Side-chain substitutions in a minibinder against a bacterial ester cyclase

Target, a bacterial ester cyclase: MTSYFKAIRSAFDDRSIRRGIIIAEGQLVACQTWIEGTFVREFTMSPAGPLPPNGRRVIFDLINIFRFDDQGRLVEEWVRTDYRSFLRQLGAEGR

Starting minibinder: MKFNIDLKEALEELKEKFKEDEKVQAKADDYIKQFQKEKGGLSKKELLKIFLFIFEVLLSVLN

Here is the predicted structure of the unmutated complex.
């Protein structure tokens, strides 16, 4: 379901995405991704639960690894990020 | 995290959700046609492009 993406669209203005390194081997594709937005409304689906806005520019820095099967279906994803940094930018650490 | 996402089906669902967005309609149609043309399957880089397009639309960041 798209509720997570709706929550992001509702909470952040001036959203953008950039990609960095993209490499593929066998069934796997890895990429760097940066997602940015200005935190201006409540973010109901943050990792720390609902958070009030703080007006700050937030950068969500990701490494993604995707696996596509022989039929071209996306079957697995690993995501890594610095959740402490992300939560700090959202104003959640120190609560 | 495990999935079972057919990207062609995901493109069709995206078109239904964003019916009034001409750019989404046009790009999704082009990718759907690629599935029809590539009988041997799309490369992993092509599959990634399609997935990233879907992701960008869901975040409303499509250029």
């Amino acid at each position: 379901m798209t509720s997570y993406f709706k929550a992001i669209r509702s909470a952040f203005d001036d959203r953008s995405i950039r990609r960095g390194i993209i490499i593929a081997e066998g069934q796997l594709v890895a990429c760097q991704t940066w997602i940015e937005g200005t935190f201006v409304r409540e973010f109901t689906m943050s990792p720390a639960g609902p958070l009030p806005p703080n007006g700050r520019r937030v950068i969500f820095d990701l490494i993604n690894i995707f696996r596509f099967d022989d039929q071209g279906r996306l079957v697995e994803e690993w995501v890594r990020t610095d959740y402490r940094s992300f939560l700090r930018q959202l104003g959640a650490e120190g609560r | 995290m495990k999935f079972n996402i057919d990207l062609k089906e995901a493109l069709e669902e995206l078109k239904e959700k964003f019916k009034e967005d001409e750019k989404v309609q046009a790009k999704a149609d082009d990718y759907i046609k690629q599935f029809q043309k590539e009988k041997g399957g799309l490369s992993k880089k092509e599959l990634l492009k399609i997935f990233l397009f879907i992701f960008e639309v869901l975040l409303s960041v499509l250029n």

All structures and binding outcomes here came from computed models of the complex, not from measurements.

1. The first candidate combined I5T and F51S, and by the model's reckoning it was a weaker binder than the starting design. Binder Ile5, in the N-terminal loop, had packed against target Leu74 and shared a backbone hydrogen bond with it. Binder Phe51, in helix 3, had rested on target Phe66 and Leu74. The candidate could not be placed reliably, but two smaller, polar side chains probably covered this hydrophobic patch poorly. The starting design remained the current lead.

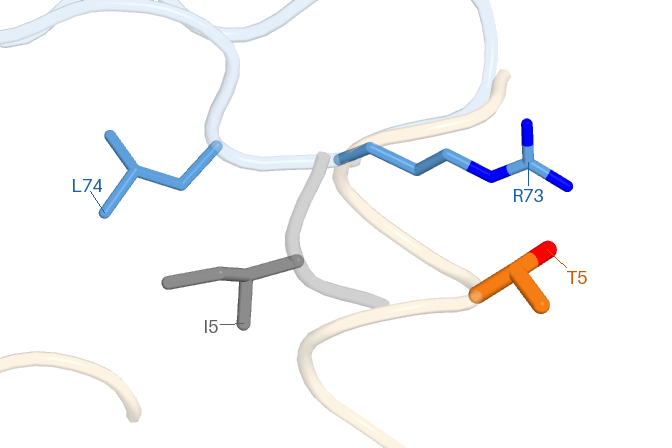
I5T overlaid on the earlier design's pose near target Arg73 and Leu74, with the old side chain in gray, the new one in orange and target residues in blue. In every panel, a dashed line is a polar contact in that particular model; some don't hold up in repeat predictions, and the text doesn't count them.

2. For F3Y with L47V, predicted binding went down. Binder Phe3, in the N-terminal loop, had lain along target Leu74 through Glu77, while Leu47 in binder helix 3 had touched target Phe68 and Gly72. The pair added a hydroxyl to one side chain and shortened the other. With no dependable structure, the loss could not be assigned to either, and both were dropped.

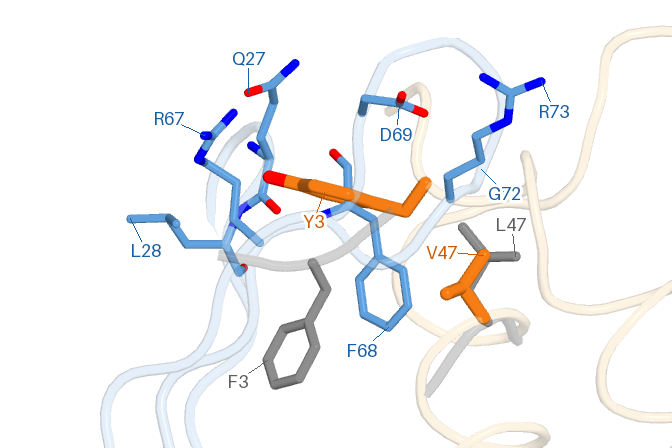
F3Y and L47V overlaid on the earlier design's pose, with target residues including Arg67, Phe68 and Gly72.

3. The computed verdict on F3L was inconsequential. Binder Leu3 gave up the ring's contacts with target Glu76 and Glu77, but kept the packing on Leu74 and Val75 and the backbone hydrogen bond to Val75. An aliphatic side chain apparently served as well as an aromatic one here. The current lead was unchanged.

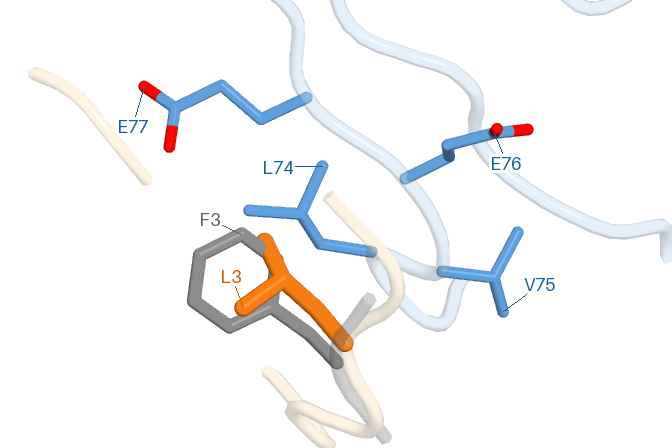
F3L beside target Leu74, Val75, Glu76 and Glu77.

4. By the model's reckoning, K17E made a stronger binder than the current lead. Lys17, in binder helix 1, had leaned on target Thr2, whereas Glu17 formed a salt bridge with target Arg9. Binder Ser60 meanwhile lost its packing against that arginine. Replacing a positive charge with a negative one near an arginine plausibly explained the gain, and K17E was carried forward.

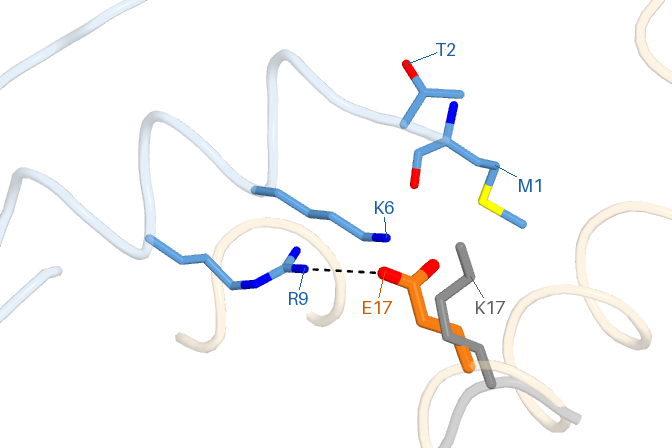
K17E with target Met1, Thr2, Lys6 and Arg9.

5. With E56P, predicted binding fell sharply. Glu56, in binder helix 3, had made a salt bridge with target Arg19, and no trustworthy pose emerged for its replacement. Proline has neither a charge nor a backbone amide hydrogen, so it probably both removed the ion pair and disturbed the main binding helix. It was discarded.

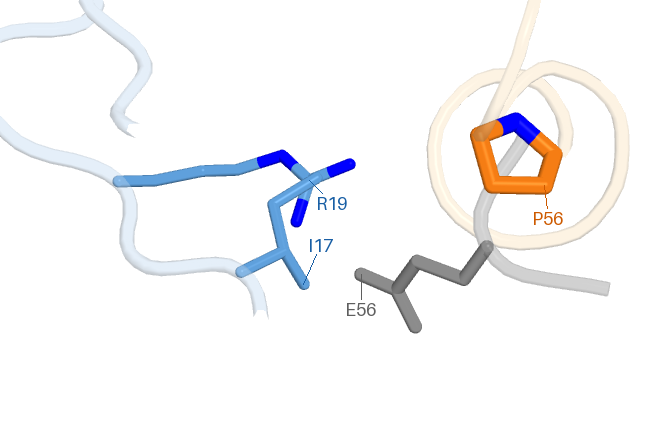
E56P overlaid on the earlier design's pose near target Ile17 and Arg19.

6. L48V was judged inconsequential in the prediction. Leu48, in binder helix 3, had reached target Ile22 and Val29, while the shorter valine reached only Val29. The contact with target Ile22 therefore seemed dispensable. The current lead kept its leucine.

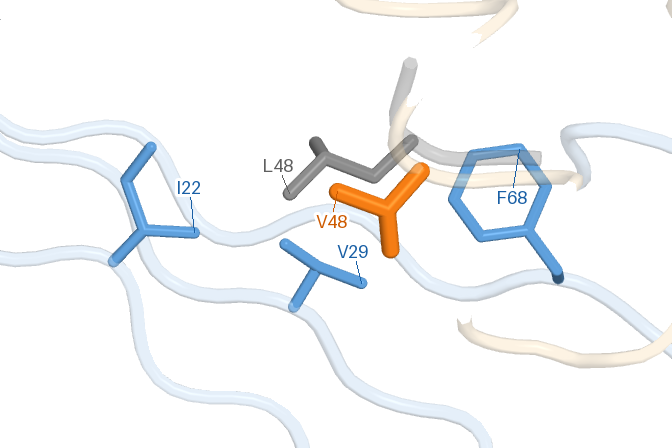
L48V with target Ile22, Val29 and Phe68.

7. The model rated the S60Q candidate about as good a binder as the current lead. Ser60, in the binder's C-terminal loop, had only grazed target Arg9 and Arg15. The longer glutamine settled against Arg9, but this extra contact at the end of the chain brought no evident benefit, and the substitution was not kept.

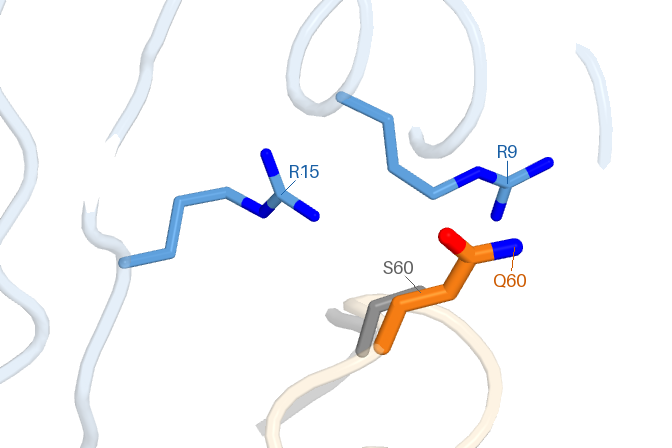
S60Q with target Arg9 and Arg15.

8. For L52K, expected binding dropped steeply. Leu52, in binder helix 3, had lain against target Arg19, whose long side chain offers nonpolar surface as well as a positive charge. Lysine would have brought a second positive charge to that spot. Repulsion and lost hydrophobic packing were likely causes, although the complex was too uncertain to show either. The substitution was rejected.

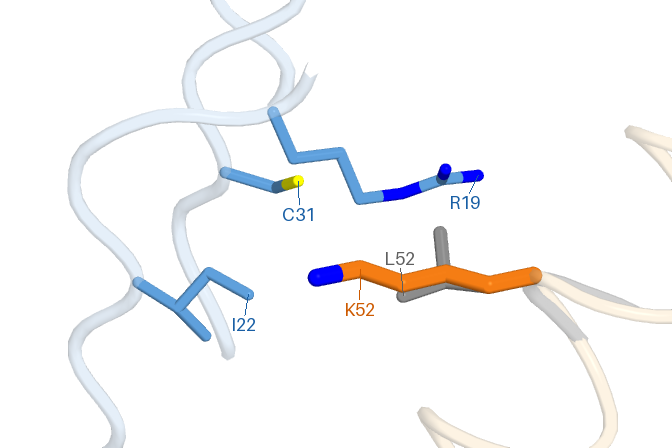
L52K overlaid on the earlier design's pose near target Arg19, Ile22 and Cys31.

9. The modelled verdict on F51Y was neutral. In the current lead, binder Phe51 touched target Phe66, Phe68 and Leu74, and tyrosine preserved the contacts with Phe66 and Leu74. The site appeared to tolerate a hydroxyl when the aromatic ring remained. Phenylalanine stayed in place.

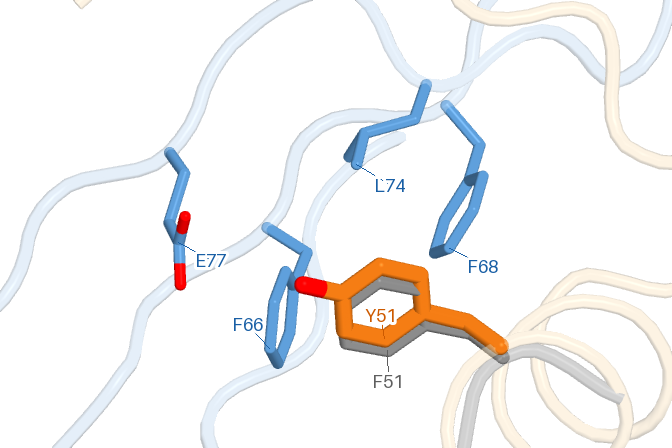
F51Y with target Phe66, Phe68, Leu74 and Glu77.

10. F3L together with L52F gave, by the model's estimate, a stronger binder than the current lead. Binder Leu3 again packed against target Leu74 and Val75 and held its backbone hydrogen bond. Binder Phe52 kept the contact with target Arg19 and extended to Cys31, as suits a broad ring that can lie against an arginine. The earlier neutral result for F3L pointed toward L52F as the source of the gain, though L52F was never tested alone. Both were carried forward.

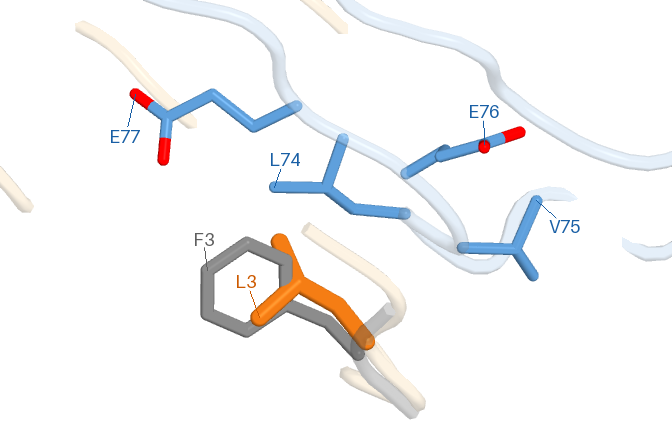
F3L alongside target residues Leu74 through Glu77.

11. With E56D, predicted binding stayed about level. The shorter aspartate in binder helix 3 retained the salt bridge to target Arg19 but lost glutamate's packing against target Ile17. This suggested that charge mattered more than length at this position. The current lead kept Glu56.

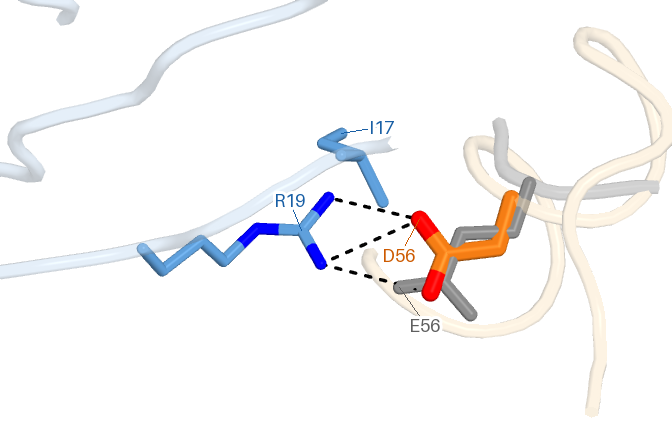
E56D with target Ile17 and Arg19.

12. V61H was judged detrimental in the model. Val61, in the binder's C-terminal loop, had nestled against target Arg15, Ser16 and Ile17, whereas histidine only brushed target Arg9 and Arg15. Binder Leu48 gained a contact with target Ile22, evidently without compensating. The larger, more polar ring probably fitted this stretch less well than a compact hydrophobic group, and valine was retained.

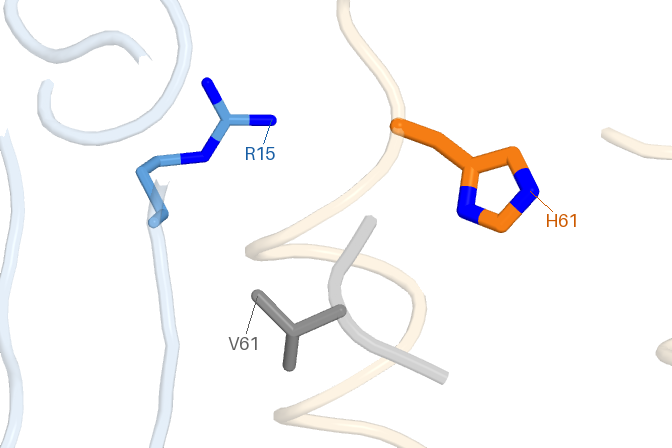
V61H near target Arg15, with the old binder overlaid on the new pose.

13. By the model's reckoning, L47F with L58M made a weaker binder than the current lead. In binder helix 3, Phe47 kept target Phe68 and traded Gly72 for Phe66 and Leu74, while Met58 added target Thr2 to the existing contacts with Phe5 and Arg9. Binder Glu13 and Glu17 also reached target Thr2, and binder Leu42 formed a backbone hydrogen bond with target Gly72. However, binder Met1, Leu3 and Ile5 lost their backbone hydrogen bonds to target Glu77, Val75 and Leu74, respectively. Losing that strand-like pairing probably outweighed the additions, and neither substitution was kept.

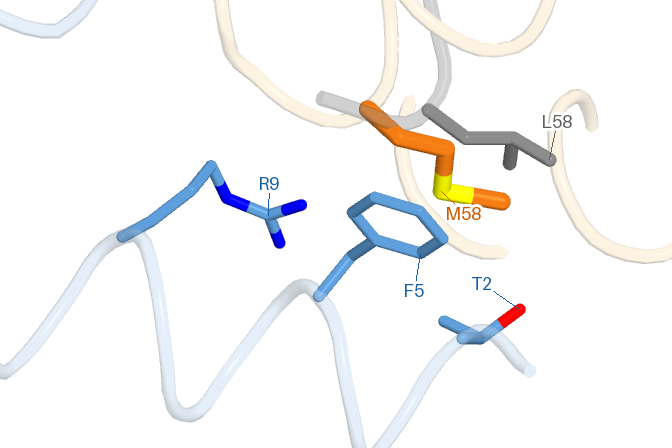
L58M with target Thr2, Phe5 and Arg9.

14. For K44A, predicted binding went up. Lys44, early in binder helix 3, had touched target Gln27 and Phe68, and alanine touched only Gln27. Elsewhere, binder Leu7 gained a backbone hydrogen bond with target Gly72. A small, helix-favoring residue may have let the two backbones settle closer together. This candidate became the current lead.

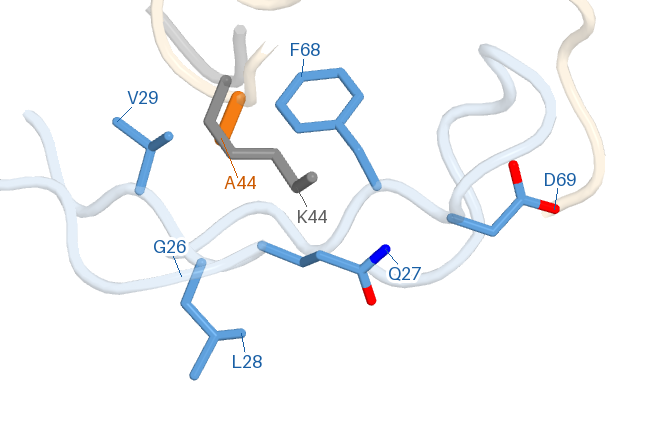
K44A with target residues including Gly26, Gln27 and Phe68.

15. The computed verdict on A44H with S60E was detrimental. Binder His44 kept the contact with target Gln27, added Phe68 and hydrogen-bonded to the backbone of Gly26. Binder Glu60 packed against target Arg9 and formed a salt bridge with it, where serine had made only slight contact. Binder Glu17 also regained its bridge to that arginine, which was absent from the current lead's model. These added contacts did not explain the decline, and both substitutions were dropped.

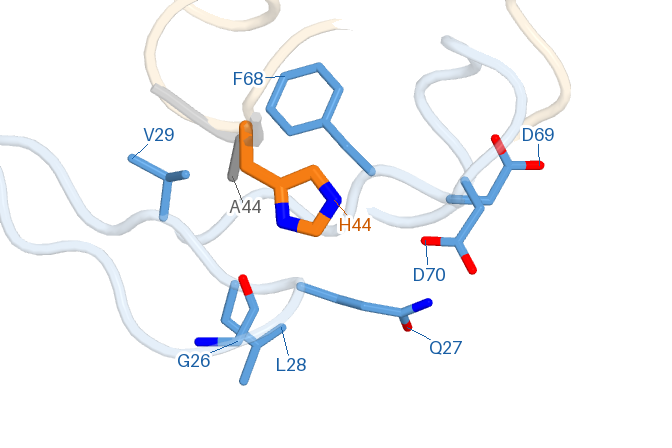
A44H with target residues including Gly26, Gln27 and Phe68.

16. The model rated the S60I candidate a weaker binder than the current lead. Unlike the loosely engaged serine, binder Ile60 pressed against target Arg15, Ser16 and Ile17, while binder Val61 lost its hold on Arg15 and Ile17. The new hydrophobic side chain seemed to compete with its neighbor for the same site. Serine was retained.

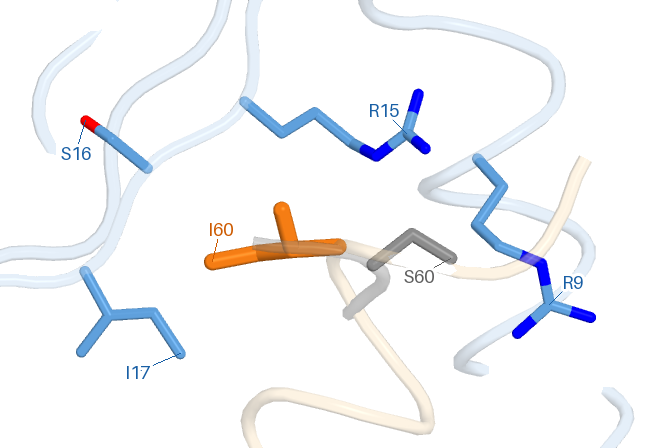
S60I with target Arg9, Arg15, Ser16 and Ile17.

17. When E56D was tried again, now alongside Ala44 in the binder, predicted binding went up. As before, aspartate held the salt bridge with target Arg19 and released target Ile17. This time binder Leu59 picked up Ile17, while binder Leu58 lost a contact with target Met1. That repacking may explain why a previously neutral substitution helped in a new background. E56D was carried forward.

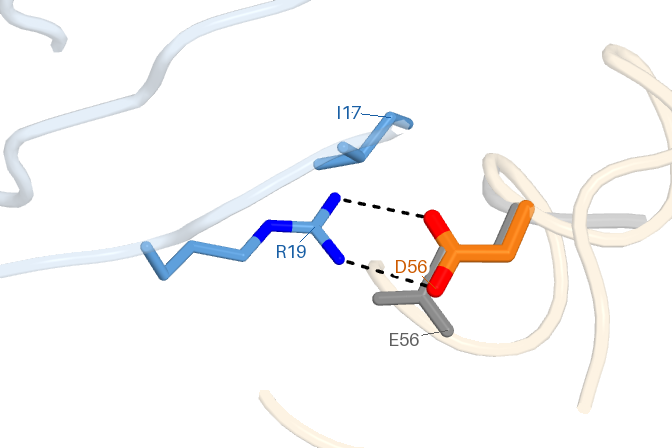
E56D beside target Ile17 and Arg19.

18. K45L with L48A, both in binder helix 3, was judged beneficial in the prediction. Binder Lys45 had rested on target Ala24, whereas leucine only skimmed Ile22, Ala24 and Val29. Binder Ala48 kept target Val29 and Phe68 but gave up Ile22 and Phe66. Contacts from binder Asp6 to target Arg73 and from binder Leu59 to target Ile17 also disappeared. The contacts did not account for the improvement, and neither substitution could be credited alone. Both entered the current lead.

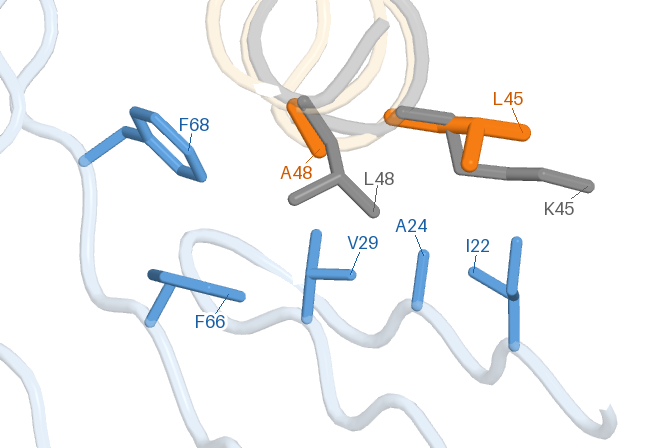
L48A and K45L with target Ile22, Ala24, Val29, Phe66 and Phe68.

19. By the model's reckoning, F55Y gave about as good a binder as the current lead. Tyr55, in binder helix 3, met the same target residues as phenylalanine had: Phe5, Ile17 and Ile35. The ring presumably did the work, with the hydroxyl adding little, and Phe55 stayed.

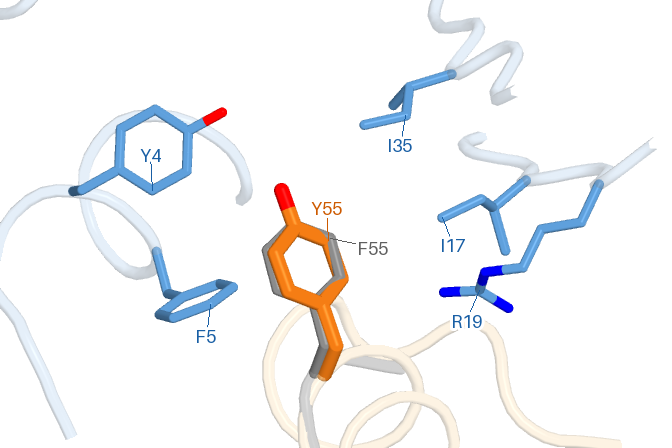
F55Y with target Tyr4, Phe5, Ile17, Arg19 and Ile35.

The best design overall was candidate 18, which carried F3L, K17E, K44A, K45L, L48A, L52F and E56D. It was predicted to bind far better than the starting design, and its interface was modelled with confidence.

Final minibinder: MKLNIDLKEALEELKEEFKEDEKVQAKADDYIKQFQKEKGGLSALELAKIFFFIFDVLLSVLN

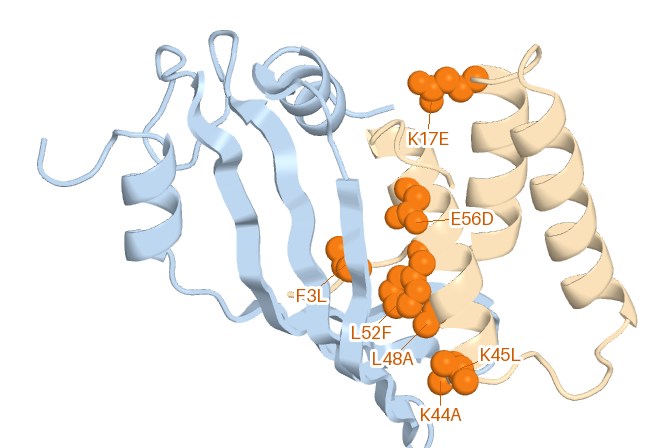
The whole final complex, with the target in pale blue, the binder in pale orange and the side chains that differ from the start as orange spheres.

Against this target, the predictions favored a hydrophobic face on binder helix 3. Leu47 covered target Phe68 and Gly72, Phe51 covered target Phe66 and Leu74, and Phe55 covered target Phe5, Ile17 and Ile35, with tyrosine tolerated at binder positions 51 and 55. Position 52 suited a large nonpolar side chain, with phenylalanine lying against target Arg19, Cys31 and Phe66. Binder Leu58 and Leu59 completed the face at target Phe5. Position 56 called for an acid to pair with target Arg19, and aspartate was preferred once binder Ala44 was present.

The favored designs also anchored both ends of the binder. Residues 1, 3 and 5 paired through their backbones with the target strand from Leu74 to Glu77, with leucine or phenylalanine acceptable at position 3, and compact Val61 sat against target Arg15 through Ile17. Alanine was favored at binder position 44, and at position 48 in combination with Leu45. Glutamate was favored over lysine at position 17, although its salt bridge did not persist in the final model.

The predictions argued most strongly against proline at binder position 56 and lysine at 52. They also disfavored histidine at 61, isoleucine at 60, small polar residues at 5 and 51 together, and changes that undid the N-terminal backbone pairing. Extra contacts alone were a poor guide, since some candidates gained them while losing predicted affinity, and the best design arose from a step that shed several.